Mutating a minibinder against the DUF7053 domain-containing protein from Pyricularia

Target sequence: MVAQMTIEVSYPLPPDLPPSAVLAALHTSYEPLMKPHPFQKGFKRRPLSVDEVVDDPFFRADGRKLESYEVSDRIPILPGVHKDITVPAVFQSFDGGVRCRADAPGGVRIWSVYEPRKAAAAGGESGGAGFELHETAVIECSAIFKRFVAKNFETSHRENLKGIVGLLADMHRQGEKRGVLTGM

Starting binder: MTEEQKKEIAELVDKVLKKIDPDYAKDDPEAYELVKKLGTAYLSGEDDPSVSSSSGAAFVYLVLKAIRELQ

Co-folded model of the target and the binder:
């Protein structure tokens, strides 16, 4: 028996990282969405067959060309014991963000949409950038695991968003220094 | 893998699951024991078709990530 659940998570953008820069960076390369994983061995571009995506309405005609990657992790369990996992991921850019479908071991599928957004409290008086990187994720798993997945999923994906925003902020700061030097 | 290592993995899975949801074993002990068995079998490298099917996958992926956070 299969269950689905939806999680929404967000992480604030620092003041020196505008949402337009986030969007431009993610439309240029999907590496920031894969790179901030602590046990990652690597990722590589892979061919995508039409059969993998033709029946999935998550990928829309209004989006750009699909790109597929293979993400590999090695997770230590005990001294001298580890577990290797490989996750195919398919990405599609669209005007507001990026769609990603990841196929985890054993038929688990995660459909994620990443969008820079105005923060929910941004109309208030808190100040700062007022913007966030938002992820809406639907996960499909066996019903017997639903309770554990639901409890762990939000925290795990929020930590992942923190890493993504940190990397994007670093890239943006480096790009600004380069632009000043070149007179752009 | 040694029998001692398999026992250590079983204890680690139990610790992780209780950290994720401290009330699950009390609320549904049969489901908890099944989930614990499946996670332990996957991490011990046993060839179990139910773990390599959709029945095990989300659990295993998230348990592996949670194990890292405990270490």
């Amino acid at each position: 028996m299969v269950a689905q659940m939806t999680i929404e998570v967000s992480y604030p953008l620092p003041p020196d990282l505008p949402p337009s820069a986030v969007l431009a960076a993610l439309h240029t390369s999907y590496e920031p969405l894969m790179k901030p994983h602590p046990f990652q061995k690597g990722f590589k571009r892979r061919p995508l067959s039409v059969d993998e995506v033709v029946d999935d309405p998550f990928f829309r005609a209004d989006g750009r060309k699909l790109e597929s990657y293979e993400v590999s992790d090695r997770i230590p369990i005990l001294p001298g014991v580890h577990k290797d996992i490989t996750v195919p991921a398919v990405f599609q850019s669209f005007d507001g963000g990026v769609r990603c479908r990841a196929d985890a071991p054993g038929g688990v599928r995660i459909w994620s949409v990443y969008e820079p957004r105005k923060a929910a409290a941004a109309g208030g008086e808190s100040g700062g950038a007022g913007f966030e990187l938002h992820e809406t994720a639907v996960i499909e798993c066996s019903a017997i695991f639903k309770r554990f997945v639901a409890k762990n999923f939000e925290t795990s994906h929020r930590e992942n968003l923190k890493g993504i925003v940190g990397l994007l902020a670093d890239m943006h700061r480096q790009g600004e220094k380069r632009g000043v030097l070149t007179g752009m | 893998m040694t029998e001692e290592q398999k026992k250590e993995i079983a204890e680690l899975v139990d610790k992780v699951l209780k950290k994720i949801d401290p009330d699950y074993a009390k609320d549904d002990p049969e489901a908890y024991e099944l989930v614990k068995k499946l996670g332990t079998a996957y991490l011990s490298g046993e060839d179990d078709p139910s773990v390599s099917s959709s029945s095990g996958a989300a659990f295993v992926y998230l348990v592996l990530k949670a194990i890292r956070e405990l270490q």

The structures here were predicted and the changes in binding computed from them, so nothing was measured.

The first design changed the binder's Leu43 to Ile, Ala58 to Ile and Arg68 to Tyr, and was predicted to be harmless. Position 43, in helix 2, still lay against target Ile77. In helix 3, Ile58 rested on target Val108, which alanine had only grazed, and Tyr68 took over arginine's contact with target Phe39. The starting binder remained the running best.

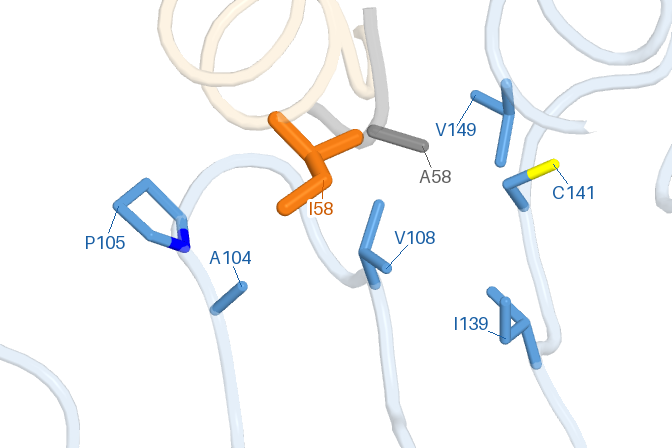
Ala58 to Ile near target Val108, Cys141 and Val149, with the old side chain gray, the new one orange and target residues blue. The close-ups each come from a single predicted structure, whose polar contacts are dashed; the discussion ignores those that don't recur across predictions.

Changing Asp21 to Gly, Asp23 to Lys and Ser54 to Ala was expected to hurt. Asp21, in the loop after helix 1, had formed a salt bridge with target Arg147, whereas glycine made no lasting contact. Binder Asp27 lost its bridge to that arginine too, although Asp28 gained one, and position 54 in helix 3 lost a backbone hydrogen bond to target Gly106. A less acidic loop probably suited the arginine poorly, but the mutations were not tested separately.

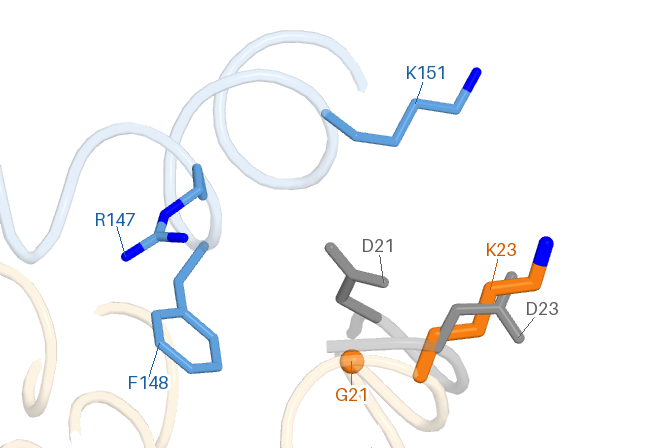
Asp21 to Gly and Asp23 to Lys, with target Arg147, Phe148 and Lys151.

Leu64 to Ala with Ile67 to Val, both in helix 3, was predicted to make little difference. Alanine only brushed target Ile75, where leucine had packed, and position 67 traded a glancing contact with target Pro76 for one with Ile77. The starting binder apparently depended little on either side chain, and it stayed the running best.

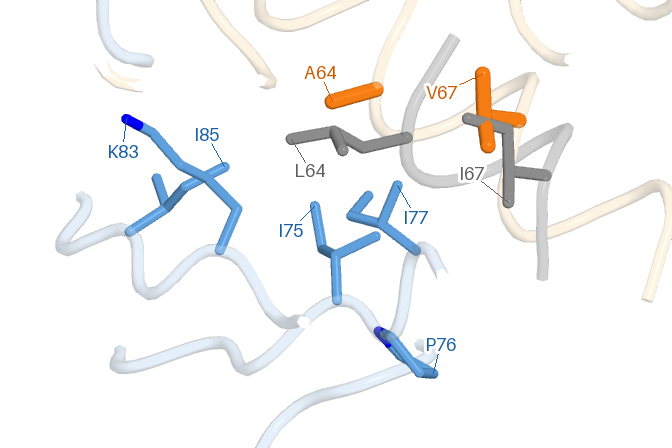
Leu64 to Ala and Ile67 to Val beside target Ile75, Pro76 and Ile77.

The next design paired Tyr24 to Trp with Val63 to Leu and was predicted to be helpful. In the loop, tryptophan kept tyrosine's contacts with target Arg147 and Phe148 while offering a broader ring. In helix 3, Leu63 reached Phe148, which valine had not, and binder Phe59 also came against it. Fuller burial of that target ring may explain the gain. Both mutations were carried forward in the new running best.

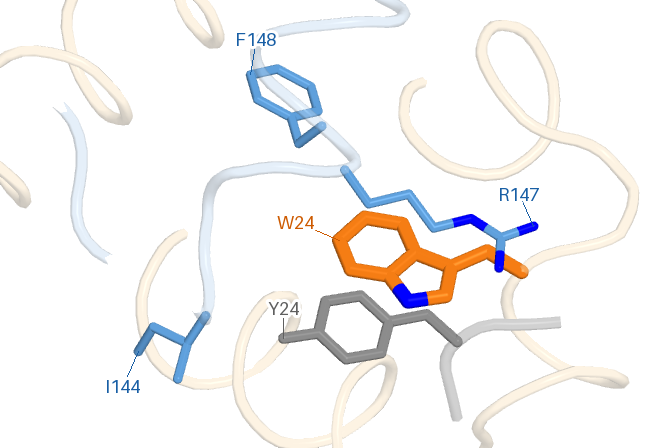
Tyr24 to Trp, with target Ile144, Arg147 and Phe148.

Together, Leu12 to Phe, Leu34 to Gln and Leu62 to Val were predicted to be harmful. Phe12 in helix 1 still met target Ile77, and Gln34 in helix 2 settled against target Ile144. In helix 3, Val62 kept leucine's contacts with target Phe148 and Val149 but lost its backbone hydrogen bond to Asn152. A shorter, beta-branched residue, less comfortable in a helix, may have contributed to the loss.

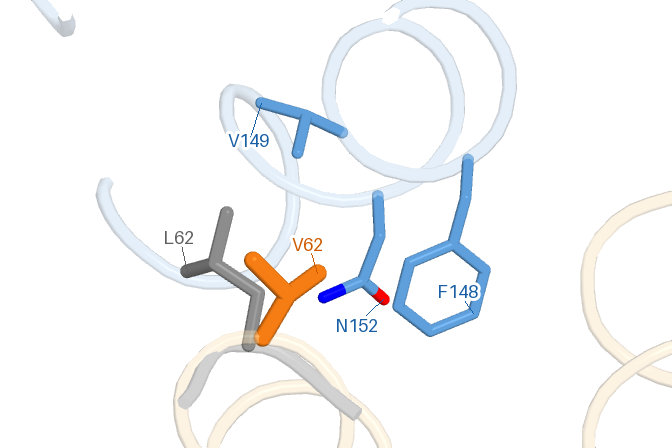
Leu62 to Val, with target Phe148, Val149 and Asn152.

Asp21 to Tyr combined with Arg68 to Glu was expected to hurt badly. In the running best, Asp21 formed a salt bridge with target Arg147, and Arg68 formed one with target Asp73. Tyrosine still touched Arg147 but could not pair with its charge, while Glu68 put a negative charge beside Asp73. Losing both bridges and adding repulsion probably outweighed the gains elsewhere, including a hydrogen bond from binder Tyr61 to target His157.

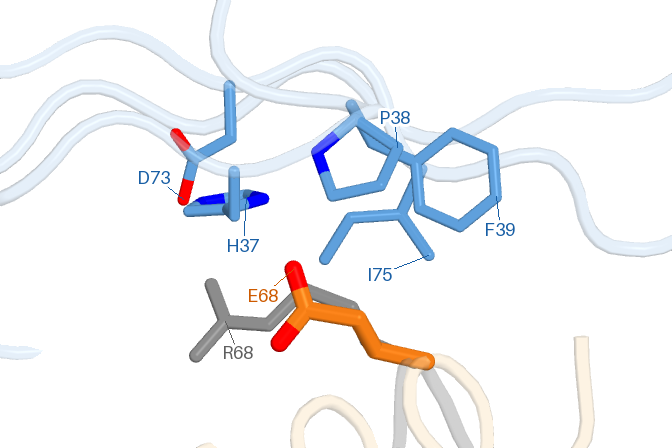
Arg68 to Glu near target Pro38, Phe39, Asp73 and Ile75.

In helix 2, Leu34 to Gln with Val35 to Glu was predicted to be harmful. Val35 had rested on target Phe145; glutamate met Ile144 instead, and Gln34 had no stable partner. The binder shifted on the target, and its Ile20 lost touch with target Lys151 and Asn152. A charge was probably a poor match for the greasy patch formed by Ile144 and Phe145.

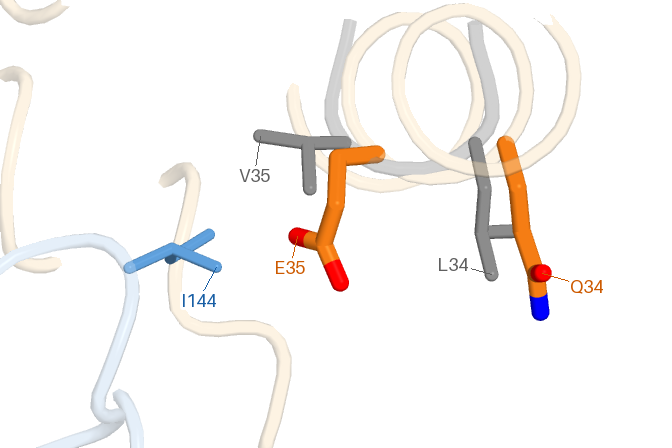
Val35 to Glu and Leu34 to Gln near target Ile144, with the old binder superimposed on the new pose.

Leu63 to Asp and Ile67 to Met, made together, were expected neither to help nor to hurt. Aspartate preserved the contact with target Phe148 and added Asn152, while methionine only skimmed target Ile77, where isoleucine had packed. Position 63 may lie near enough to polar surface to tolerate a charge. Neither mutation was kept.

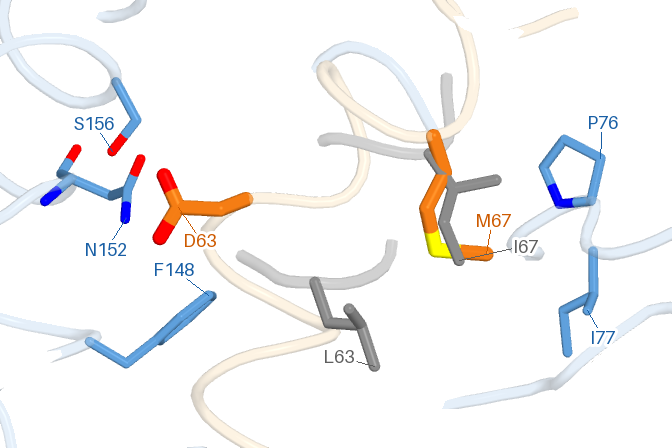
Leu63 to Asp and Ile67 to Met near target Ile77, Phe148 and Asn152, with the old binder overlaid on the new pose.

A design with Leu62 to Ile and Leu63 to Val was expected to hurt. Ile62 still touched target Phe148 and Val149 but, like valine before it, lacked the backbone hydrogen bond to Asn152. Val63 no longer reached Phe148, and binder Phe59 lost that contact as well. Either beta branching at 62 or thinner packing around the target ring could have been responsible.

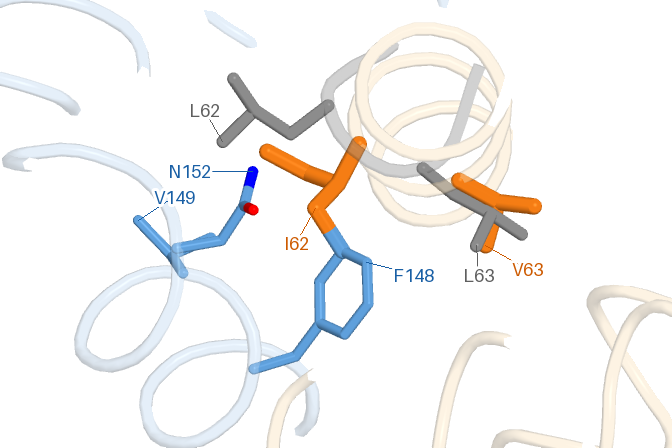
Leu62 to Ile and Leu63 to Val, with target Phe148, Val149 and Asn152.

On its own, Trp24 to Leu was predicted to be harmful. Leucine stayed against target Arg147 but lost the contact with Phe148 that both tryptophan and the original tyrosine had made. This loop position seemed to need a large aromatic side chain, able to span the arginine and the neighboring ring.

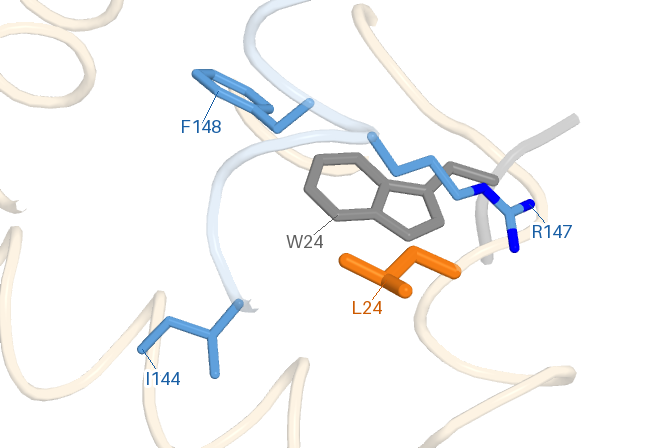
Trp24 to Leu, with target Ile144, Arg147 and Phe148.

Mutating Met1 to Leu, Leu17 to Val and Leu34 to Trp was expected to hurt. The binder's first residue still met target Val81, and Trp34 leaned on target Ile144, which leucine had hardly reached. In helix 1, however, Val17 lost leucine's contact with target Phe148. That gap was a plausible cause, though the other mutations could not be excluded.

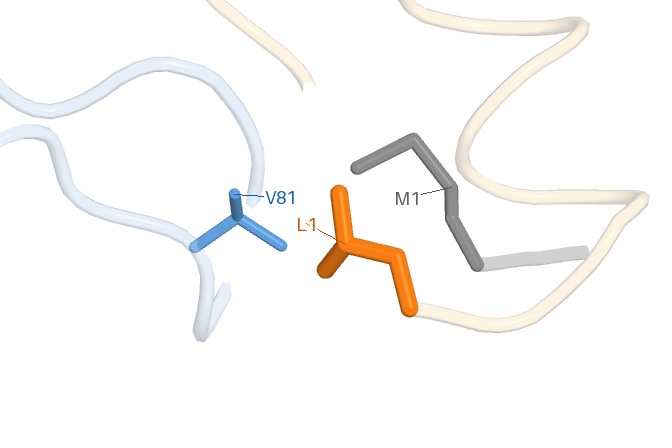
Met1 to Leu beside target Val81.

The combination of Ile20 to Val, Ser44 to Ala and Leu62 to Phe was expected to help. Val20 in helix 1 retained the contacts with target Phe148, Lys151 and Asn152, and position 44 in helix 2 stayed off the interface. Phe62 gave up target Phe148 and the backbone hydrogen bond, but lay against Val149 and Asn152 and extended to Ile110, Ile139 and Phe153. Filling this hydrophobic recess was the likeliest source of the gain, and the hydrogen bond was evidently dispensable. All three mutations passed into the running best.

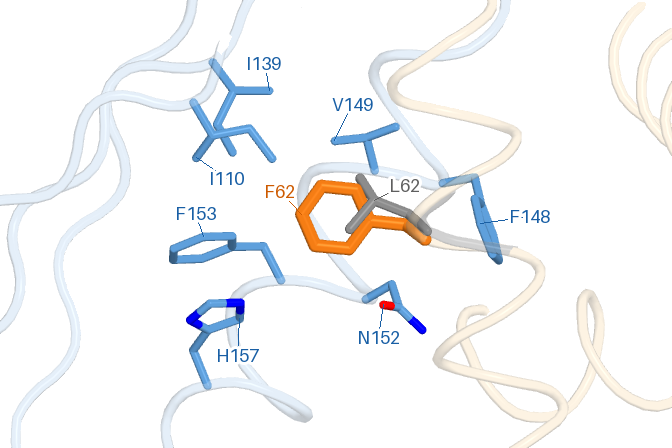
Leu62 to Phe among target Ile110, Ile139, Val149, Asn152 and Phe153.

Glu30 to Asp, in helix 2, was predicted to be harmless. Neither side chain held a contact with the target, and the charge was conserved. A hydrogen bond from binder Arg68 to target His37 disappeared without apparent cost. The running best kept its glutamate.

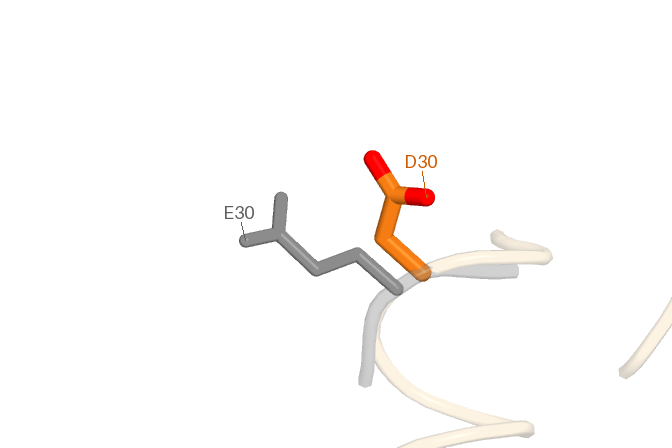
Glu30 to Asp, with no target residue near enough to draw.

Leu34 to Tyr with Phe59 to Met was predicted to be harmful. Tyrosine touched target Ile144, as leucine did in the running best. Phe59 in helix 3 had contacted both target Phe145 and Phe148, whereas methionine held only Phe145. An aromatic ring probably fitted that pair better, although the tyrosine may also have carried a cost.

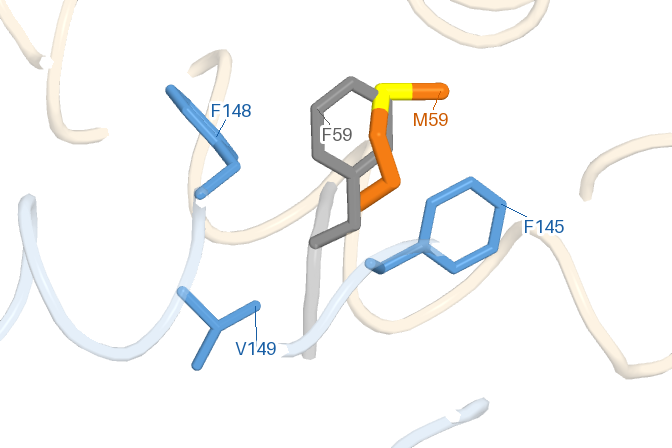
Phe59 to Met, with target Phe145, Phe148 and Val149.

The single mutation Val60 to Lys, in helix 3, was predicted to be helpful. Neither residue made a persistent contact with the target, so direct contacts did not explain the result. Next door, binder Tyr61 gained a hydrogen bond to target His37 and a contact with Phe39, while other contacts came and went. Lysine favors a helix more than valine does and may have acted indirectly. The mutation was kept.

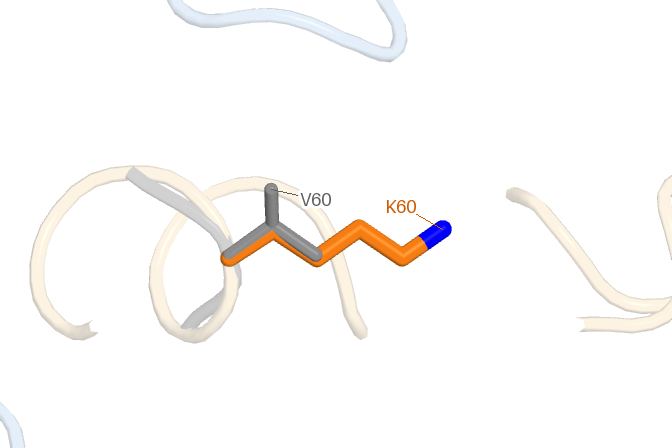
Val60 to Lys, with no target residue close enough to show.

That design was the best overall, carrying Ile20 to Val, Tyr24 to Trp, Ser44 to Ala, Val60 to Lys, Leu62 to Phe and Val63 to Leu. Together these were predicted to be very helpful relative to the start, and the interface was modelled with confidence.

Final binder: MTEEQKKEIAELVDKVLKKVDPDWAKDDPEAYELVKKLGTAYLAGEDDPSVSSSSGAAFKYFLLKAIRELQ

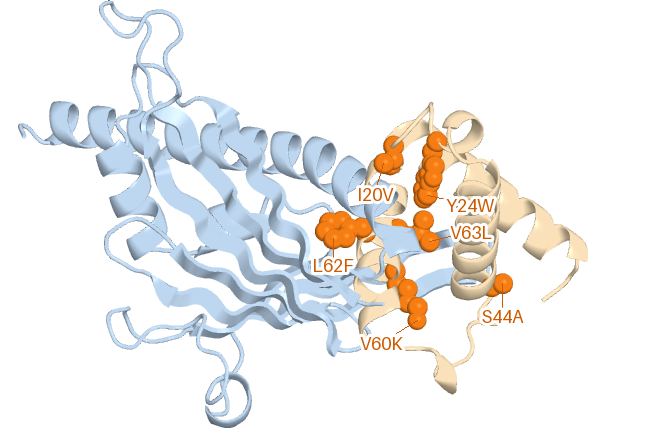
The final complex, with the target pale blue, the binder pale orange and side chains that differ from the start as orange spheres.

The predictions favored a binder that surrounded target Phe145 and Phe148 with hydrophobic side chains, here Leu17, Val20, Trp24, Val35, Leu38, Phe59 and Leu63. The case for an aromatic residue was clearest at binder position 24. Designs with several mutations also supported phenylalanine at 59 and at 62, where it reached target Ile110, Ile139 and Phe153. Around this core, the predictions favored complementary charges, with binder Asp21 and Asp27 facing target Arg147 and binder Arg68 facing target Asp73, although tyrosine at 68 had been tolerated early on. They also preferred lysine to valine at 60, outside the contact surface. In the final model, binder Ile9, Leu43 and Ile67 covered target Ile77, and binder Tyr61 lay among target Phe39, Ile85 and Pro105.

The changes to avoid, mostly inferred from combined mutations, were removing the binder's acid at 21, placing an acid at 35 or 68, shrinking 17, 24 or 59, and putting a beta-branched residue at 62. Every design that replaced Leu34 was also expected to hurt, though none changed it alone.